# Tuning a minibinder against a periplasmic heavy metal sensor

The starting design was a 70-residue, three-helix minibinder modelled against a periplasmic heavy metal sensor from Bacteroidota. All structures and binding effects described here were predicted by computer, not measured in a laboratory.

Target sequence: MKPKLLITLTLLFFFGTLTAQQRGSRFSKEEVMNRKWTIISEKINASAEDLAKIEPIFRETEEELWNLLAKNREVYRNSRRANAPGSTNFEAINEAMVNFEVENANIHKNYYLKLKKVVSAEVINKLLRAEKEYQRELMQRTAQPRGETRGQREQGRQ

Starting binder: MSELKEEFQEAAFDMVDYMEENGNPAALEAYYILFGVQQYLKSTNSPEDEKTIRKALKNLRKEFKELKKQ

Folding the sequences together gives this model.
Amino acid sequence: MKPKLLITLTLLFFFGTLTAQQRGSRFSKEEVMNRKWTIISEKINASAEDLAKIEPIFRETEEELWNLLAKNREVYRNSRRANAPGSTNFEAINEAMVNFEVENANIHKNYYLKLKKVVSAEVINKLLRAEKEYQRELMQRTAQPRGETRGQREQGRQ
Amino acid sequence: MSELKEEFQEAAFDMVDYMEENGNPAALEAYYILFGVQQYLKSTNSPEDEKTIRKALKNLRKEFKELKKQ
Repeated sequence: MKPKLLITLTLLFFFGTLTAQQRGSRFSKEEVMNRKWTIISEKINASAEDLAKIEPIFRETEEELWNLLAKNREVYRNSRRANAPGSTNFEAINEAMVNFEVENANIHKNYYLKLKKVVSAEVINKLLRAEKEYQRELMQRTAQPRGETRGQREQGRQ
Repeated sequence: MSELKEEFQEAAFDMVDYMEENGNPAALEAYYILFGVQQYLKSTNSPEDEKTIRKALKNLRKEFKELKKQ
């Protein structure tokens, strides 16, 4: 048997267990929000004072948007649970679609109005552009096929 | 095109639901990425974005299919 040392195997086991536990805690809504804020704040060349004013407004807005998406998802989930013919509640789905657009726009408008009170128009412009760029990167990541990475190895032809 | 955006959202929720039902630890990260994509979709109207949305939907369905093989 054997391998390395018993100590080495024990450390690998502990790292595996700790990593799984840390992954579970790191996948909280708050951990995801922290990562987004880190990325966004690094993209906007703003003073520490301005970042301190933006951050609580940013986090409040993200919470509101997160709650809105969760509400929309619950409507879709409930419609799928009704498997009987004619049991799909299209009225509820249509209302959720329309209400989501209105609520999403109002959340973003209120975000802007709050920021306007505490930071300059130039800082707000940088912030909104950085947020859109971040979202675009997520879209492009989703549009990038992982099979292309596998096919790239086949097509790499070295 | 509102039908394509709605189709993407439905496919995304289906995949995340599957991941959650099977205890996949990446479920929350996947949901977060798809949330960000939804925010981007609300801000765009160009024909080139329509192509990108189709690619994203195709890849999402491919990823979901691969996930079911695991």

The binder's first helix set Phe13 against target Leu69, Arg73 and Tyr76, with Asp14, Asp17 and Glu20 facing an arginine cluster. The second laid Tyr31, Tyr32 and Phe35 around target Trp66, while Gln39 hydrogen-bonded to target Asn104 and His108. The third ran along target Met139, Thr142 and Ala143. Each step altered the best design so far, called the template.

## 1. V16I/D17E/Y31F

In predicted binding, V16I/D17E/Y31F was a large setback from the template. Binder Val16 had only grazed target Arg73, but Asp17 had formed salt bridges with Arg73, Arg77 and Arg80, and Tyr31 had rested on Trp66, Leu69 and Arg73. The variant found no reliable pose, so neither the longer acid, the missing hydroxyl nor the bulkier Ile16 could be singled out.

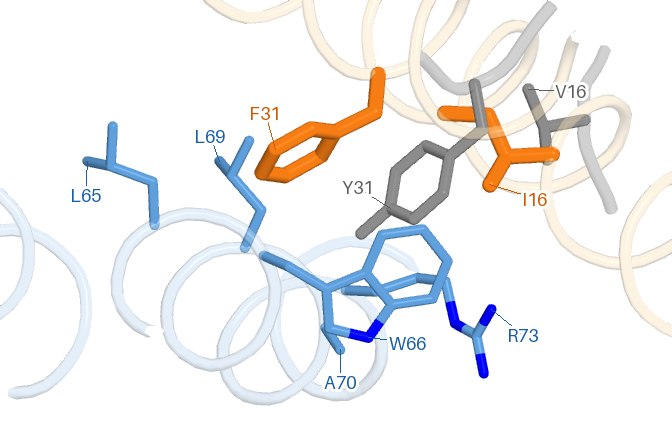
Y31F and V16I near target Trp66, Leu69 and Arg73, with old side chains gray, new ones orange and target residues blue. Here and below, any dashes link polar atoms that lie close in one sampled model; the text counts only contacts that most of the models share.

## 2. E6I/Y31M/V37L

The E6I/Y31M/V37L variant was predicted to bind about as well as the template, which stayed in place. Binder Ile6 still touched target Met97, Met31 kept the tyrosine's packing partners, and Leu37 added Thr142 to Leu138 and Met139. These sites seemed to accept other nonpolar side chains.

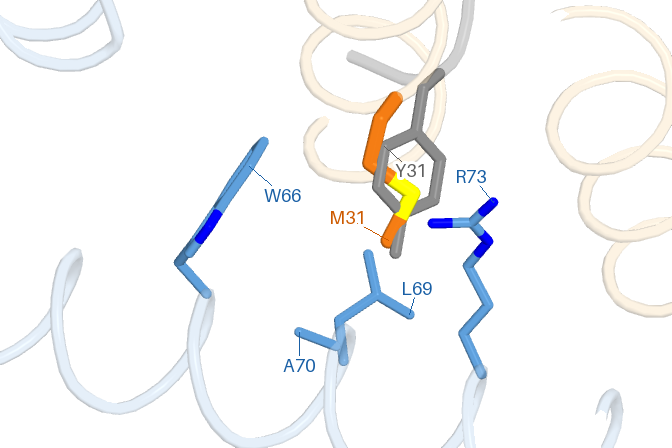
Y31M beside target Trp66, Leu69, Ala70 and Arg73.

## 3. A56K/K62L

For A56K/K62L, the predicted call was sharply reduced binding. Binder Ala56 had nestled against target Thr142 and Ala143, whereas Lys62 had hardly reached the target. No dependable pose emerged, but a long, charged lysine may have been too much for the alanine's space.

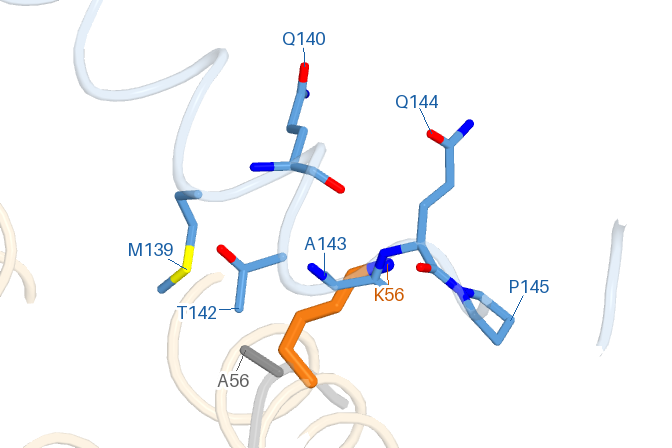
A56K, overlaid on the earlier pose, near target Met139, Thr142 and Ala143.

## 4. F8L/E20K

Following F8L/E20K, the binder was expected to bind far more weakly. Its Phe8 had leaned on target Thr142, and Glu20 had paired with Arg73 and Arg77. The variant could not be placed with confidence. Repulsion between lysine and those arginines was a plausible cause, though losing the ring may also have mattered.

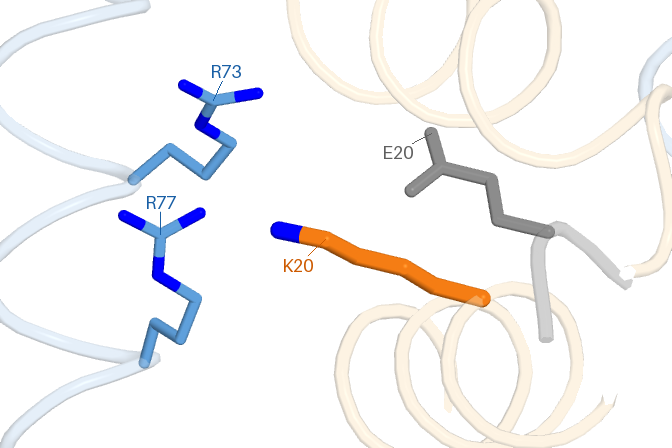
E20K facing target Arg73 and Arg77.

## 5. F13M/F35L

F13M/F35L was a loss in modelled binding relative to the template. Binder Met13 kept target Arg73 but gave up Leu69 and Tyr76, while Leu35 kept Leu65 and Leu69 but lost Trp66. Packing thinned at both sites, leaving the cost impossible to divide.

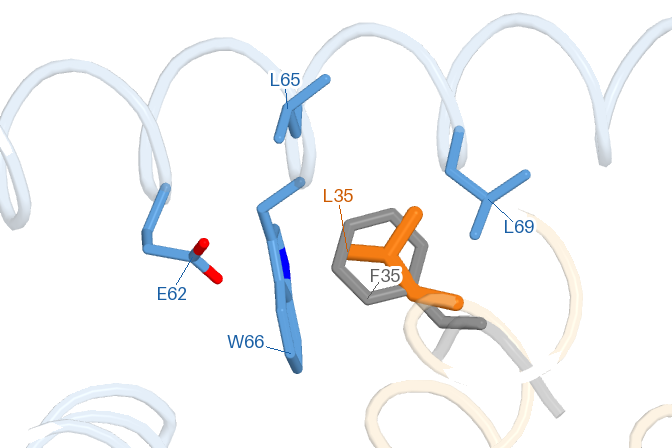
F35L beside target Leu65, Trp66 and Leu69.

## 6. E29R/Y40F/K42A

The E29R/Y40F/K42A variant was the stronger predicted binder and became the template. Binder Arg29 kept target Phe27 and added Leu12. Phe40 retained the tyrosine's contacts with Gln135, Arg136 and Met139, but not Lys132. Ala42 gave up the lysine's packing on Phe100 and salt bridge to Glu101. These contacts did not readily explain the gain.

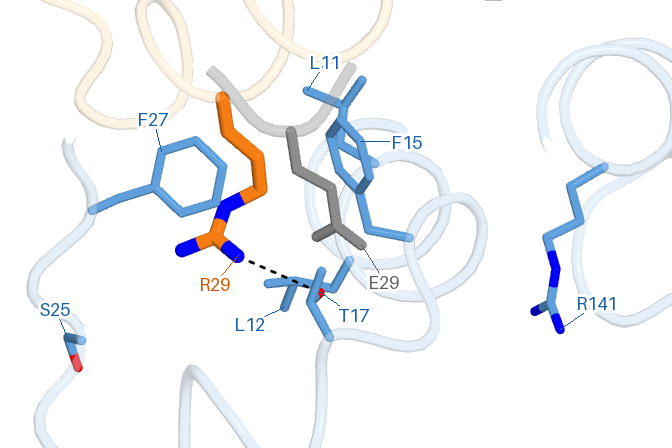
E29R near target Leu12, Phe15 and Phe27.

## 7. F13L/L28I/Q38K

For F13L/L28I/Q38K, the prediction was much poorer binding. Binder Leu13 lost the ring's contacts with target Leu69 and Asn72, and Ile28 traded Phe27 for Trp66. Lys38 kept the glutamine's packing and hydrogen-bonded to Asn72, while binder Gln9 lost its own bond there. Replacing Phe13 was again a suspect, though not the only one.

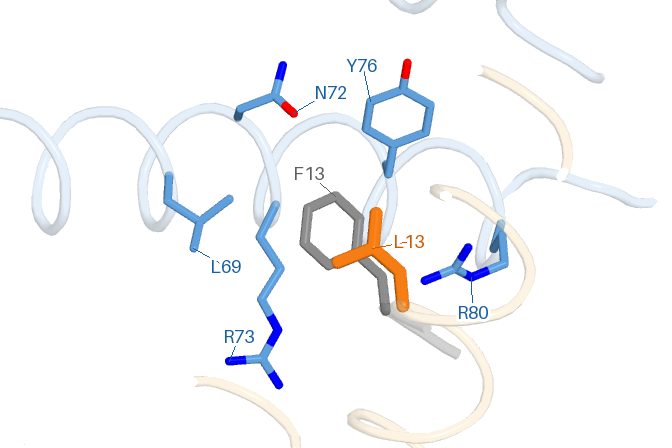
F13L among target Leu69, Asn72, Arg73 and Tyr76.

## 8. I33L/Q39R

After I33L/Q39R, the modelled binder held the target far more weakly. Its Leu33 touched target Phe15 as isoleucine had. Arg39 gained salt bridges to Glu62 and Glu131, but lost the glutamine's hydrogen bond to Asn104 and brought positive charge close to target Lys36. The site appeared better suited to a compact, neutral amide.

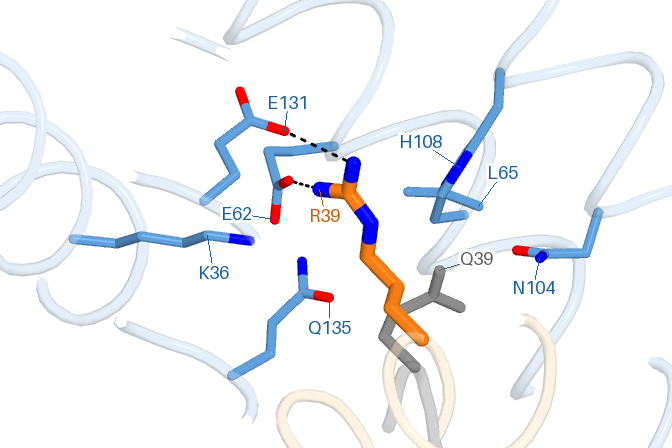
Q39R among target Lys36, Glu62, Asn104, His108 and Glu131.

## 9. G36Q

In computed binding, G36Q improved on the template and was carried forward. Binder Gly36 had scarcely met target Gln135 and Leu138. Glutamine hydrogen-bonded to target Lys36, Glu62 and Gln135, and packed against Tyr134 and Leu138. It probably filled a gap with an amide able to both donate and accept hydrogen bonds, and may also have steadied the helix.

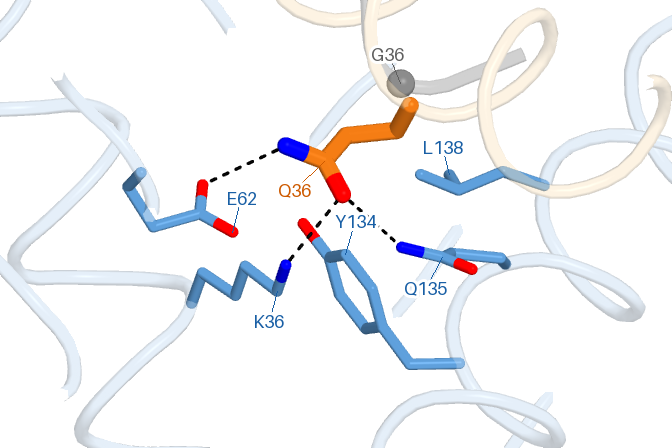
G36Q among target Lys36, Glu62, Tyr134, Gln135 and Leu138.

## 10. F35Y

The F35Y variant was predicted to be a weaker binder than the template. Binder Tyr35 kept the packing on target Leu65, Trp66 and Leu69 and added a hydrogen bond to Glu62. That bond may not have repaid the cost of taking a hydroxyl out of water, especially with binder Tyr32 and Gln36 already engaging Glu62.

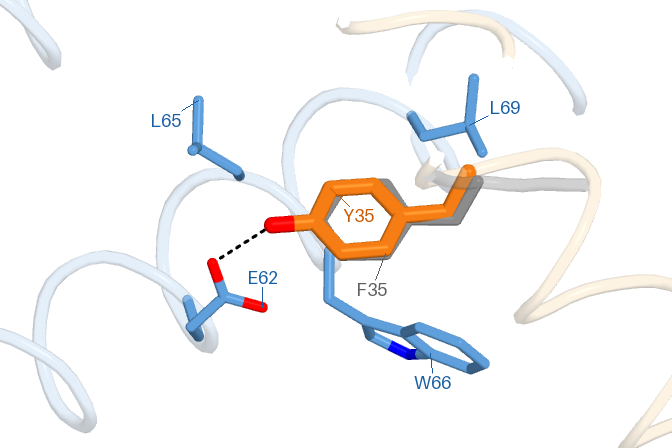
F35Y beside target Glu62, Leu65, Trp66 and Leu69.

## 11. L28F

L28F left predicted binding about level and was not adopted. Binder Phe28 added target Phe27 and Val32 to the leucine's partners, Ser28, Lys29 and Trp66. Elsewhere, polar contacts were both gained and lost, which may have obscured any benefit from the broader ring.

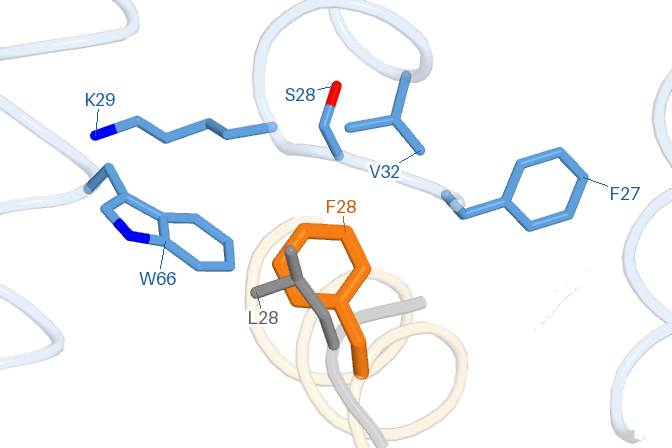
L28F near target Phe27, Lys29, Val32 and Trp66.

## 12. R29E/Y32I/F35Y

With R29E/Y32I/F35Y, expected binding fell far below the template's. Binder Glu29 lost the arginine's hydrogen bond to the backbone of target Phe13. Ile32 still met target Val32 and Trp66 but could not bond to Glu62, which Tyr35 now engaged. The pose shifted, and binder Gln36 lost its bonds to Glu62 and Gln135, suggesting a disrupted polar network.

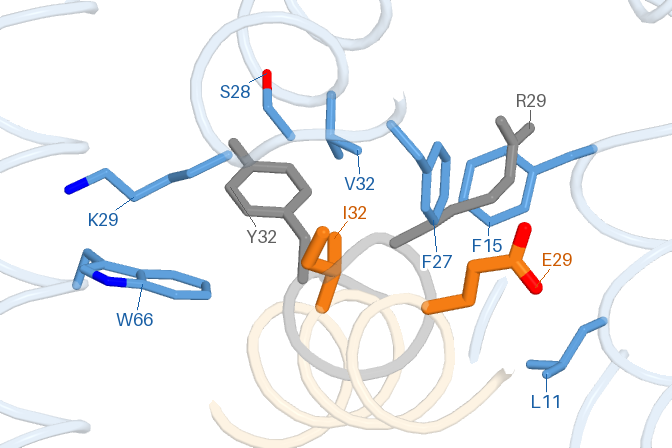
R29E and Y32I near target Phe27, Val32 and Trp66.

## 13. K58Y

K58Y was neither a gain nor a loss in predicted binding, so the template stood. Neither residue made steady contact with the target, which likely explained the indifference.

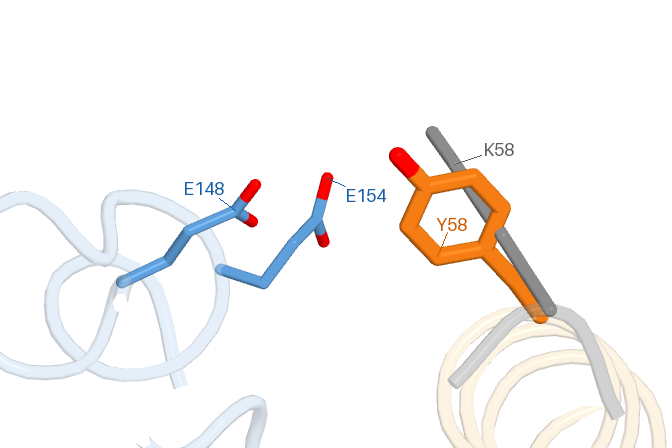
K58Y with target Glu148 and Glu154.

## 14. V16E/A42N/T52Q

The V16E/A42N/T52Q variant was modelled as weaker than the template. Binder Glu16 gained a salt bridge to target Arg73, Asn42 stayed marginal, and Gln52 kept Met139 but lost Gln140. Binder Phe8 and Leu41 also lost contact with target Thr142 and Met139, respectively. Looser packing there may have outweighed the new charge pair.

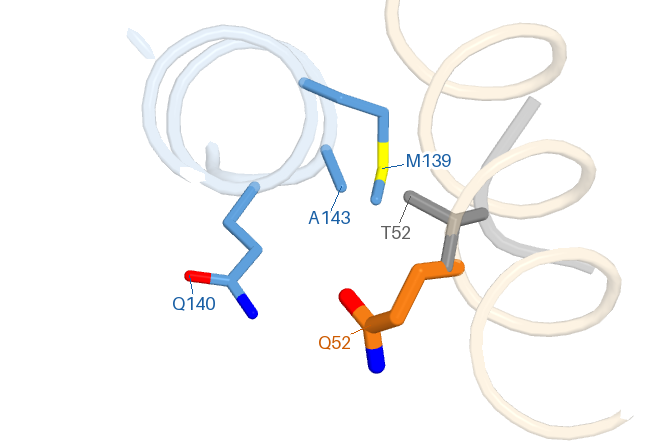
T52Q beside target Met139, Gln140 and Ala143.

## 15. F13I/Q36L/A56L

For F13I/Q36L/A56L, the computed verdict was a steep drop in binding. Binder Ile13 left the ring's site for target Arg80, Leu36 lost all the glutamine's hydrogen bonds and touched only Leu138, and the larger Leu56 added Met139. The pose moved, plausibly because Phe13 and Gln36 had helped hold it.

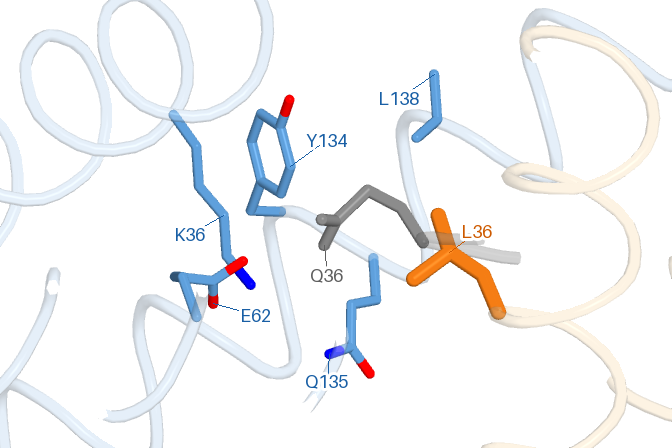
Q36L among target Lys36, Glu62, Gln135 and Leu138.

## 16. R29E/F35L

Following R29E/F35L, the binder was predicted to bind more strongly, and it became the template. Its Glu29 replaced a like-charge approach to target Arg35 with a salt bridge. Leu35 this time kept target Leu65, Trp66 and Leu69, and binder Tyr31 gained backbone hydrogen bonds to Trp66 and Ala70. Each change had appeared in a losing combination, so context seemed to matter, and neither could take sole credit.

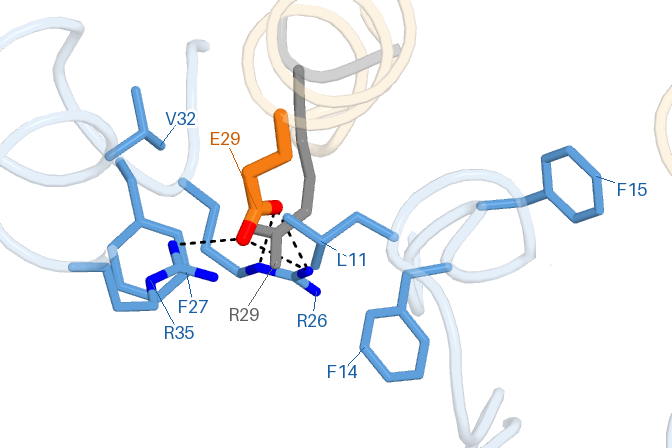
R29E near target Phe27, Val32 and Arg35.

## The final design

Step 16 gave the best design, with a confidently modelled interface and far better predicted binding than the start. It carried F35L/G36Q/Y40F/K42A, with position 29 back to glutamate.

Final binder: MSELKEEFQEAAFDMVDYMEENGNPAALEAYYILLQVQQFLASTNSPEDEKTIRKALKNLRKEFKELKKQ

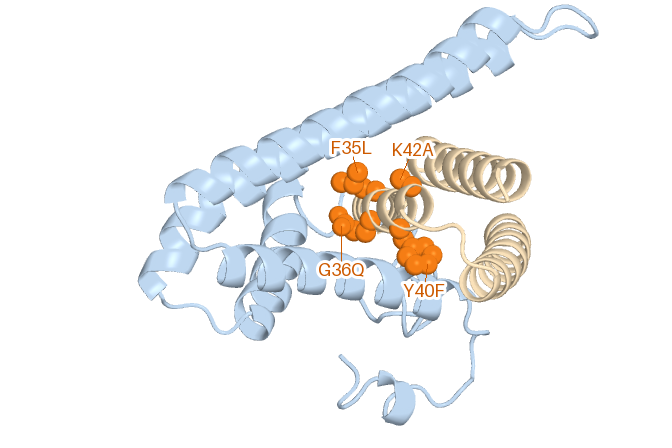
The final complex, with the target pale blue, the binder pale orange and side chains differing from the start as orange spheres.

## What this target wants

The predictions favored neutral amides in the binder's second helix: Gln36 toward target Lys36 and Glu62, the only gain traced to a single change, and Gln39 toward Asn104 and His108. Around target Trp66, they favored binder Tyr32, a nonpolar residue at 35, and tyrosine or possibly methionine at 31. Binder Val37 and Phe40 covered target Met139.

The best models also kept Phe13 against target Leu69 and Tyr76, acids at binder positions 14, 17 and 20 toward the arginine cluster, Glu29 toward target Arg35, and a small Ala56.

The predictions disfavored tyrosine at binder position 35. Less certainly, since the changes came in groups, they argued against replacing Phe13, enlarging Ala56, or putting positive charge at 20 or 39. An added hydrogen bond or salt bridge was no guarantee of better predicted binding.